# Designing a minibinder for a cupin domain-containing protein

The target is a cupin domain-containing protein from Actinomycetes.

Target sequence: MAEFFDDAPEATGPREAPETTVPPAPPAPAPAAAPAEPPPHFTLTRAETAATEYVSGQQTYRMLSARGPGLVLEPMLVHIAPGGKREDAYGHAGEEFAFVLEGELLYEVDGVEHRLYPGDSLHLRSSTPHSMYNDTDRVTTVVSVVTPRLF

Starting binder sequence: QDPYLDSFRKGYLKEMKIVADFAKREGVSDKEADAVFKRAKKAFAASKTSDELIALYERLHDEVMRLVAKAQQ

Structure prediction before any mutation:
């Protein structure tokens, strides 16, 4: 069965039409195209390796994972200096996860303040107005994972 | 009536400032980074919907990241 015109057996495009019977027909967005070559991505970041840090206002960001095309998560270590001007809460597209490693974090979500202690975490859609602040006299350290990437 | 629009304008302008300052650190000239930020400020103020604002931010963010990539060569 090895002719040039044999049936191409498998063209199973991963366009999954889910299932059963009578779909309401808005065109589902096609799945995002896979990269033409979906390279493996694996990054190991050692704590003692000098990492690029970026300072903005009271916050110092250290990237915990390498940048790469098509990657969704941006994990960062964030140091938040005490005090400074407290920013108004704002929203934007995406999601944010935060886990407090050290210090206390004052986090406002939709007008409600939440104080986080080491070991506490939160997760929000970033469209909800939010802000974080360090009202203590010590540096607060947070693991932050955001989408889409900022940097 | 878009209830998120004013909040998104402020949030994205803050993010564009962070991104522009990042670009300067990565070797993009102050002039180029400041120019993109000024365009963002004007464009965000003129936007009419949150969807329009998100699309504007994505384009300007991509532009900044292209400048960063060029500066790193």
């Amino acid at each position: 069965m090895a002719e040039f015109f044999d049936d191409a057996p498998e063209a199973t495009g991963p366009r999954e039409a889910p299932e059963t019977t009578v779909p309401p027909a808005p065109p589902a967005p096609a799945p995002a195209a896979a990269p033409a070559e979906p390279p493996p991505h694996f990054t190991l970041t050692r704590a003692e390796t000098a990492a690029t840090e970026y300072v903005s206002g009271q916050q110092t960001y250290r990237m915990l994972s390498a940048r790469g095309p098509g990657l969704v998560l941006e994990p960062m270590l964030v140091h938040i200096a005490p005090g400074g001007k407290r920013e108004d809460a704002y929203g934007h597209a995406g999601e944010e996860f935060a886990f407090v490693l050290e210090g206390e974090l004052l986090y406002e979500v939709d007008g409600v303040e939440h104080r986080l202690y080491p070991g506490d975490s939160l997760h929000l859609r970033s469209s909800t107005p939010h802000s974080m602040y360090n009202d203590t006299d010590r540096v607060t350290t947070v693991v932050s994972v955001v989408t889409p990437r900022l940097f | 009536q878009d209830p998120y629009l004013d909040s998104f304008r402020k949030g994205y302008l803050k993010e564009m400032k962070i991104v522009a300052d990042f670009a300067k650190r990565e070797g993009v000239s102050d002039k180029e980074a400041d120019a993109v930020f000024k365009r963002a400020k004007k464009a965000f103020a003129a936007s009419k919907t949150s969807d329009e604002l998100i699309a504007l931010y994505e384009r300007l963010h991509d532009e900044v990241m292209r400048l960063v990539a060029k500066a790193q060569q």

All structures and binding effects here are computed predictions, not measurements.

## I18Q/F22I/E26R

The starting design is our first template. In its first helix, Ile18 rests against the target's Ser56, Leu150 and Phe151, Phe22 meets Tyr54 and Phe151, and Glu26 grazes Thr52. This candidate's predicted association is strongly disfavored relative to the template. No reliable pose emerges. Losing hydrophobic surface may hurt, but the replacements cannot be judged separately.

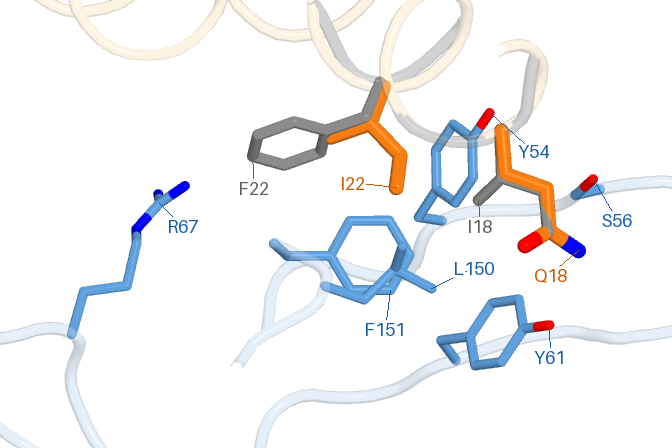
I18Q and F22I near target Tyr54, Ser56, Leu150 and Phe151, with old side chains gray, new ones orange and target residues blue. In every panel, a dashed line is a polar contact in that particular model; a bond that most other predictions lack is treated as absent in the text.

## S7N/S50T/Q72N

Binder Ser7 hydrogen-bonds to the backbone of target Gly91, while Ser50 and Gln72 in helix 3 make no lasting contact. These replacements presumably leave binding on par with the template. Asn7 bonds to the Ala89 and Gly91 backbones and touches Tyr90 and Pro129, without evident net benefit. The template stays.

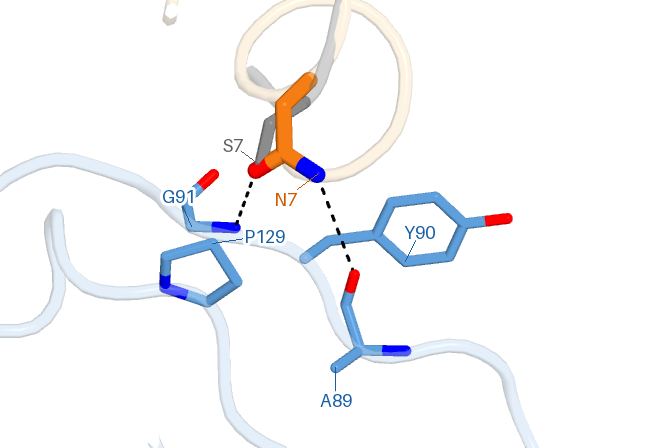
S7N beside target Ala89, Tyr90, Gly91 and Pro129.

## I18Y

Binder Ile18 lies against target Ser56, Leu150 and Phe151. With tyrosine here, affinity will probably fall sharply. The complex cannot be modelled with confidence; a bulky phenol may not fit a space suited to a compact aliphatic group.

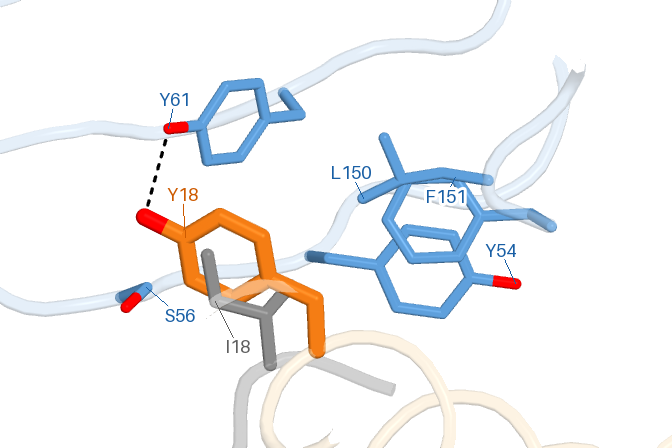
I18Y amid target Tyr54, Ser56, Tyr61, Leu150 and Phe151.

## D21Y

Asp21, in binder helix 1, has no persistent partner on the target. In silico, this variant's affinity declines relative to the template. Its placement is uncertain, and the contacts offer no explanation.

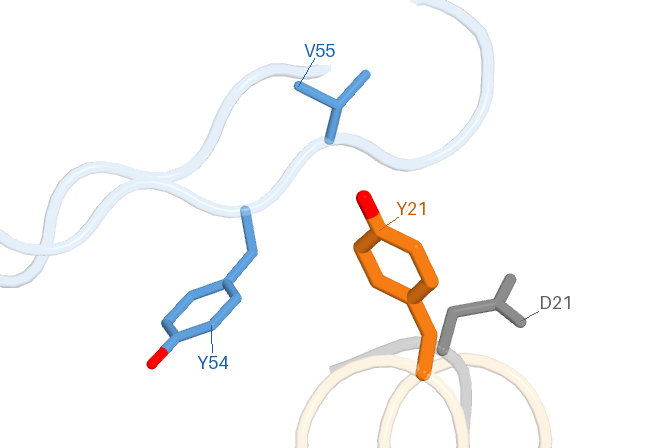
D21Y near target Tyr54 and Val55.

## F8L

Binder Phe8 covers the target's loop residues Gly91, His92 and Ser127. For the binder carrying leucine, predicted association is disfavored. No dependable pose results. Leucine is still hydrophobic, so the ring's breadth and flatness probably matter.

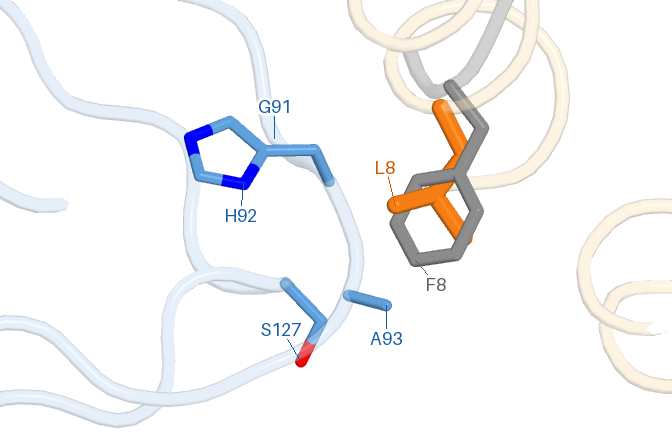
F8L by target Gly91, His92, Ala93 and Ser127.

## R25K/I54E/Y57L

Binder Arg25 brushes target Tyr54 and Val55. From helix 3, binder Ile54 contacts Ala93 and Tyr57 skims Leu150. Together, the replacements presumably make binding far inferior to the template's. The pose is unresolved. Putting a charge at a hydrophobic contact is one possible cause, though it is not isolated.

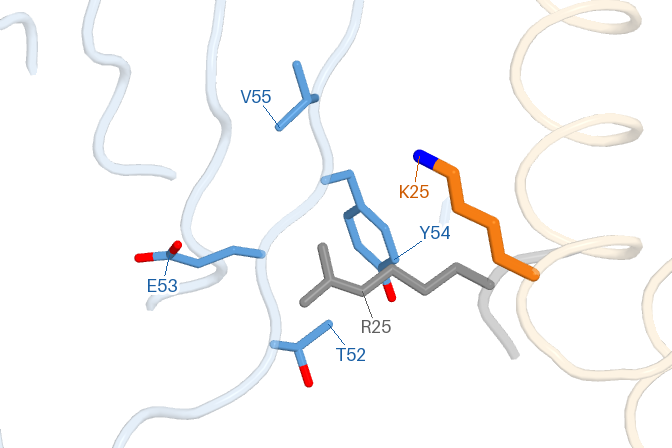
R25K alongside target Thr52, Glu53, Tyr54 and Val55.

## F22L/H61Y

Binder Phe22 leans on target Tyr54 and Phe151, and His61 in helix 3 hydrogen-bonds to the Leu150 backbone. With both replaced, affinity will probably drop steeply. There is no trustworthy pose, and either change could disturb the fit around the target's C-terminus.

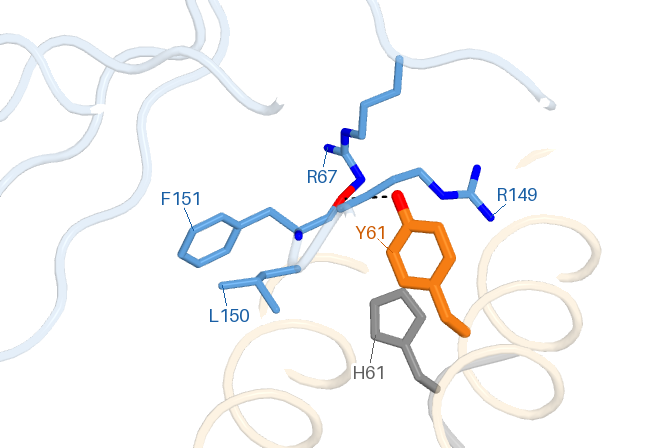
H61Y near target Arg67, Arg149, Leu150 and Phe151.

## F8S/F22Y/Y57L

Binder Phe8 meets target Gly91, His92 and Ser127, Phe22 meets Tyr54 and Phe151, and Tyr57 lightly touches Leu150. Computed affinity declines relative to the template. The pose is again uncertain. The result fits a need for the Phe8 ring, although the other replacements may contribute.

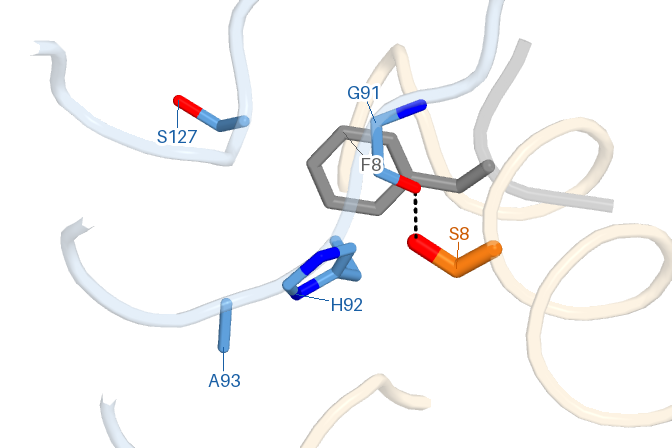
F8S beside target Gly91, His92, Ala93 and Ser127.

## S7R/D21T

Binder Ser7 bonds to the target's Gly91 backbone, whereas Asp21 has no stable contact. Predicted association is heavily disfavored relative to the template. No convincing pose is found. Arginine may be too long for a site that tolerates asparagine, but both candidates that replace Asp21 have now fared poorly.

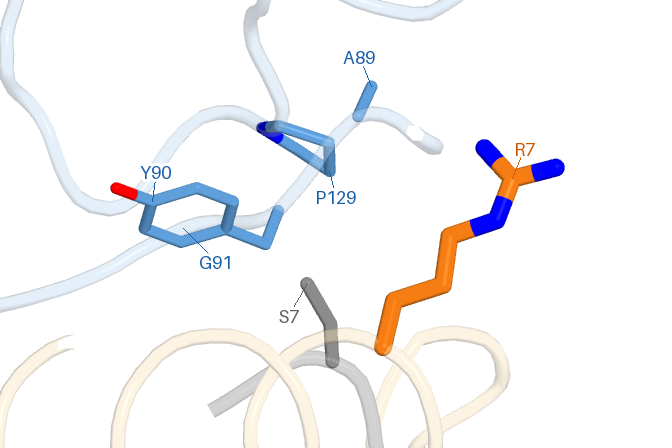
S7R next to target Ala89, Tyr90, Gly91 and Pro129.

## K10R

Binder Lys10 lies against target Tyr90. Arginine presumably leaves binding level with the template. It hydrogen-bonds to the Ala89 backbone, while binder Glu15 loses its bond to His92. Gain and loss may cancel, and the starting design remains the template.

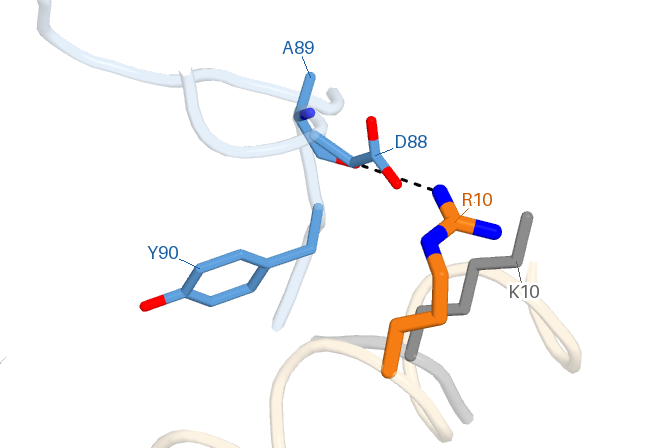
K10R by target Asp88, Ala89 and Tyr90.

## Y12Q/E15F/H61Y

Binder Tyr12 and Glu15 both contact target His92. Tyr12 also bonds to the Ala93 backbone, while Glu15 bonds to His92 and touches Leu150. Binder His61 bonds to the Leu150 backbone. With these replacements, affinity will probably increase, and the candidate becomes the template.

Gln12 only skims the target, but Phe15 nestles against His92, Leu150 and Phe151. Binder Tyr61 contacts Arg67 and Phe151, hydrogen-bonding to the former and to the latter's backbone. Elsewhere, binder Tyr4 gains contact with Ser127, Thr128 and Pro129, while Ile18 and Val19 leave Leu150 and Phe22 leaves Phe151. A ring at position 15 plausibly suits its largely hydrophobic surroundings better than a carboxylate, but no single replacement can yet claim the gain.

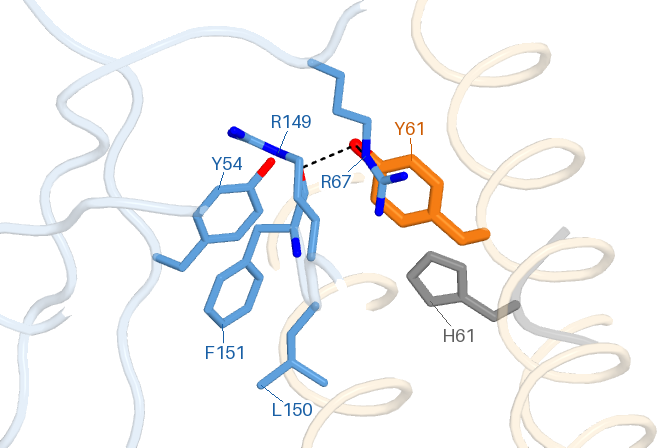
H61Y among target Tyr54, Arg67, Arg149, Leu150 and Phe151.

## Y61H

The template's Tyr61 engages target Arg67 and Phe151. In silico, restoring histidine improves affinity greatly, giving a new template that carries Y12Q/E15F.

His61 gives up Arg67 but keeps the Phe151 packing and backbone bond. Binder Ser7 now meets Tyr90 and Pro129 and bonds to Gly91 backbone to backbone. The smaller ring probably lets the binder seat better. Evidently the previous candidate gained despite H61Y: an additional hydrogen bond need not help.

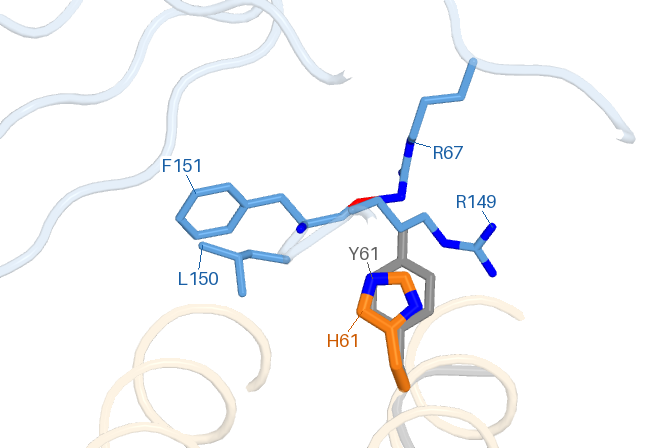
Y61H near target Arg67, Arg149, Leu150 and Phe151, with the earlier binder overlaid on the new pose.

## K10H

In this template, binder Lys10 forms a salt bridge with target Asp88. With histidine, predicted association is on par with the template, which is retained. His10 rests on Asp88 and Tyr90. Since lysine, arginine and histidine perform similarly, the salt bridge appears dispensable.

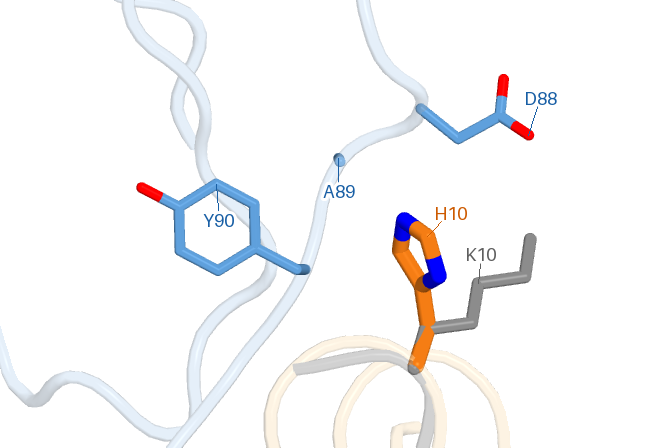
K10H beside target Asp88, Ala89 and Tyr90.

## F8W/F15H/D51H

Binder Phe8 contacts target His92, Ala93 and Ser127, and Phe15 contacts Tyr90, His92, Leu150 and Phe151. Asp51 has no regular partner. This combination presumably makes the binder much inferior to the template.

The pose shifts. Trp8 keeps the old contacts and adds Gly91, His15 loses Tyr90 and Phe151, and His51 stays unengaged. A smaller, more polar ring at 15 may fill the site poorly, or tryptophan's bulk may displace the helix.

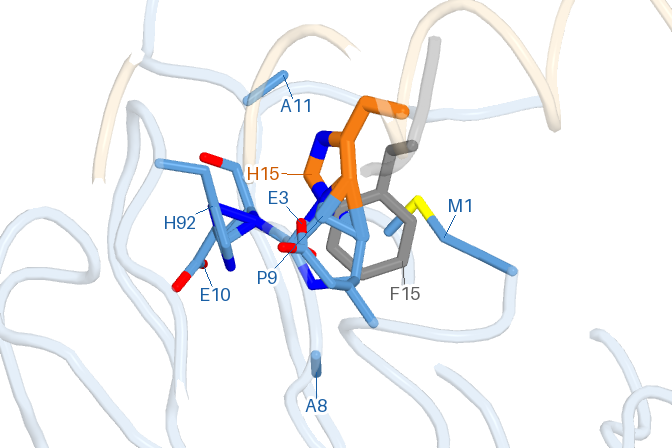
F15H with target His92 and N-terminal residues including Met1, Glu3 and Pro9.

## Q12Y/A55R

Binder Gln12 only grazes target Gly91 and His92, and Ala55 in helix 3 makes no sustained contact. With these replacements, affinity will probably rise, so both enter the template.

Tyr12 again lies against His92 and bonds to the Ala93 backbone. Binder Val19 gains Phe151, while Tyr4 exchanges Asp110, Thr128 and Pro129 for Ser127. The restored ring is the likelier cause, since Arg55 does not engage the target, though an indirect contribution remains possible.

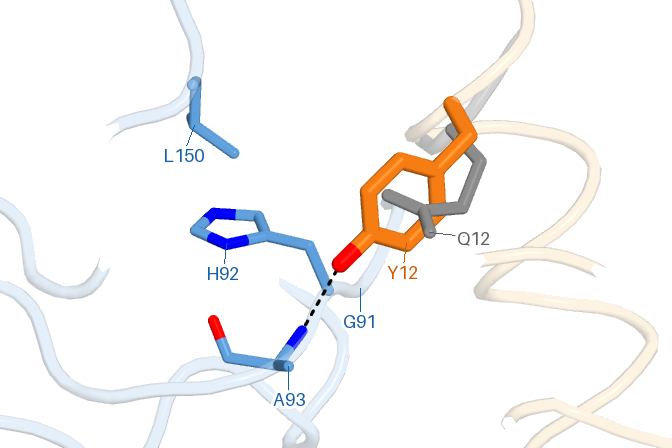
Q12Y by target Gly91, His92, Ala93 and Leu150.

## Y4F

Binder Tyr4 rests on target Ser127. Computed affinity with phenylalanine is about equal to the template's, so tyrosine stays. Phe4 makes only glancing contact with Ser127, and other contacts rearrange. The hydroxyl seems to contribute little overall.

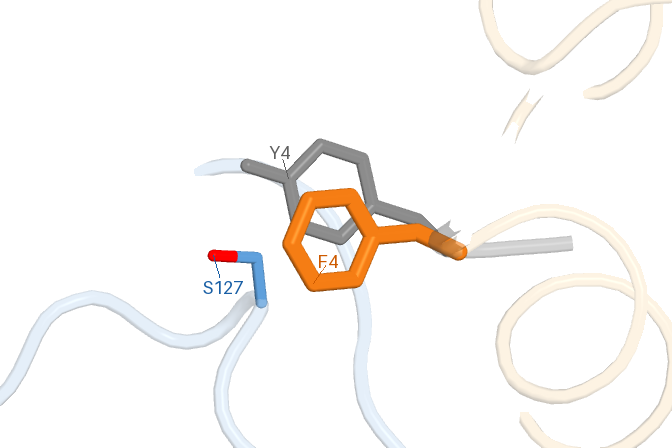
Y4F next to target Ser127.

## The resulting design

The best design is the Q12Y/A55R candidate, which differs from the start only by E15F/A55R. It has a confidently modelled interface and is predicted to bind far better than the starting design.

Final binder sequence: QDPYLDSFRKGYLKFMKIVADFAKREGVSDKEADAVFKRAKKAFAASKTSDELIRLYERLHDEVMRLVAKAQQ

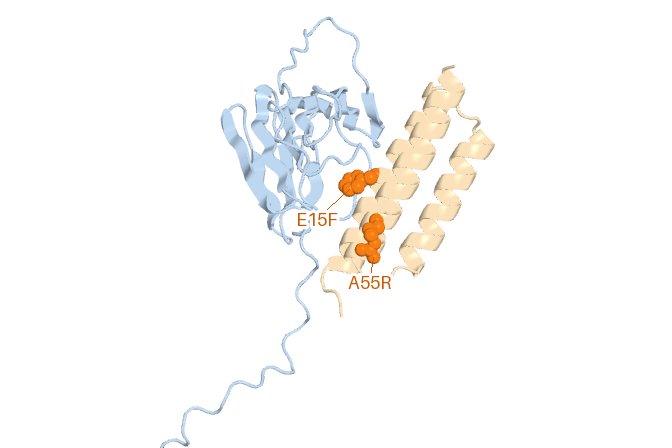
The whole final complex, with the target pale blue, the binder pale orange and side chains that differ from the start as orange spheres.

## What the target wants

The predictions favor a binder whose first helix presents aromatic and aliphatic side chains. Phe8 and Tyr12 cover the target loop around His92, with Tyr12 bonding to the Ala93 backbone. Phe15, the likeliest source of improvement although never tested alone, links that loop to Leu150 and Phe151. Compact Ile18 meets the target's Tyr54–Ser56 strand and Phe151, Val19 also meets Phe151, and Phe22 rests on Thr52 and Tyr54.

Polar contacts complete the modelled interface. Binder Ser7 bonds backbone to backbone with Gly91, Lys14 bonds to Ser56 and pairs with Glu87, and Arg25 bonds to the Glu53 backbone. From helix 3, Tyr57 engages Leu150, and position 61 favors histidine against Phe151.

The predictions tolerate phenylalanine at binder position 4, asparagine at 7, and arginine or histidine at 10. They argue against leucine at 8 and tyrosine at 18, 21 or 61. Replacing Phe22, or placing arginine at 7, histidine at 15 or glutamate at 54, also looks risky, though that evidence comes only from combined replacements.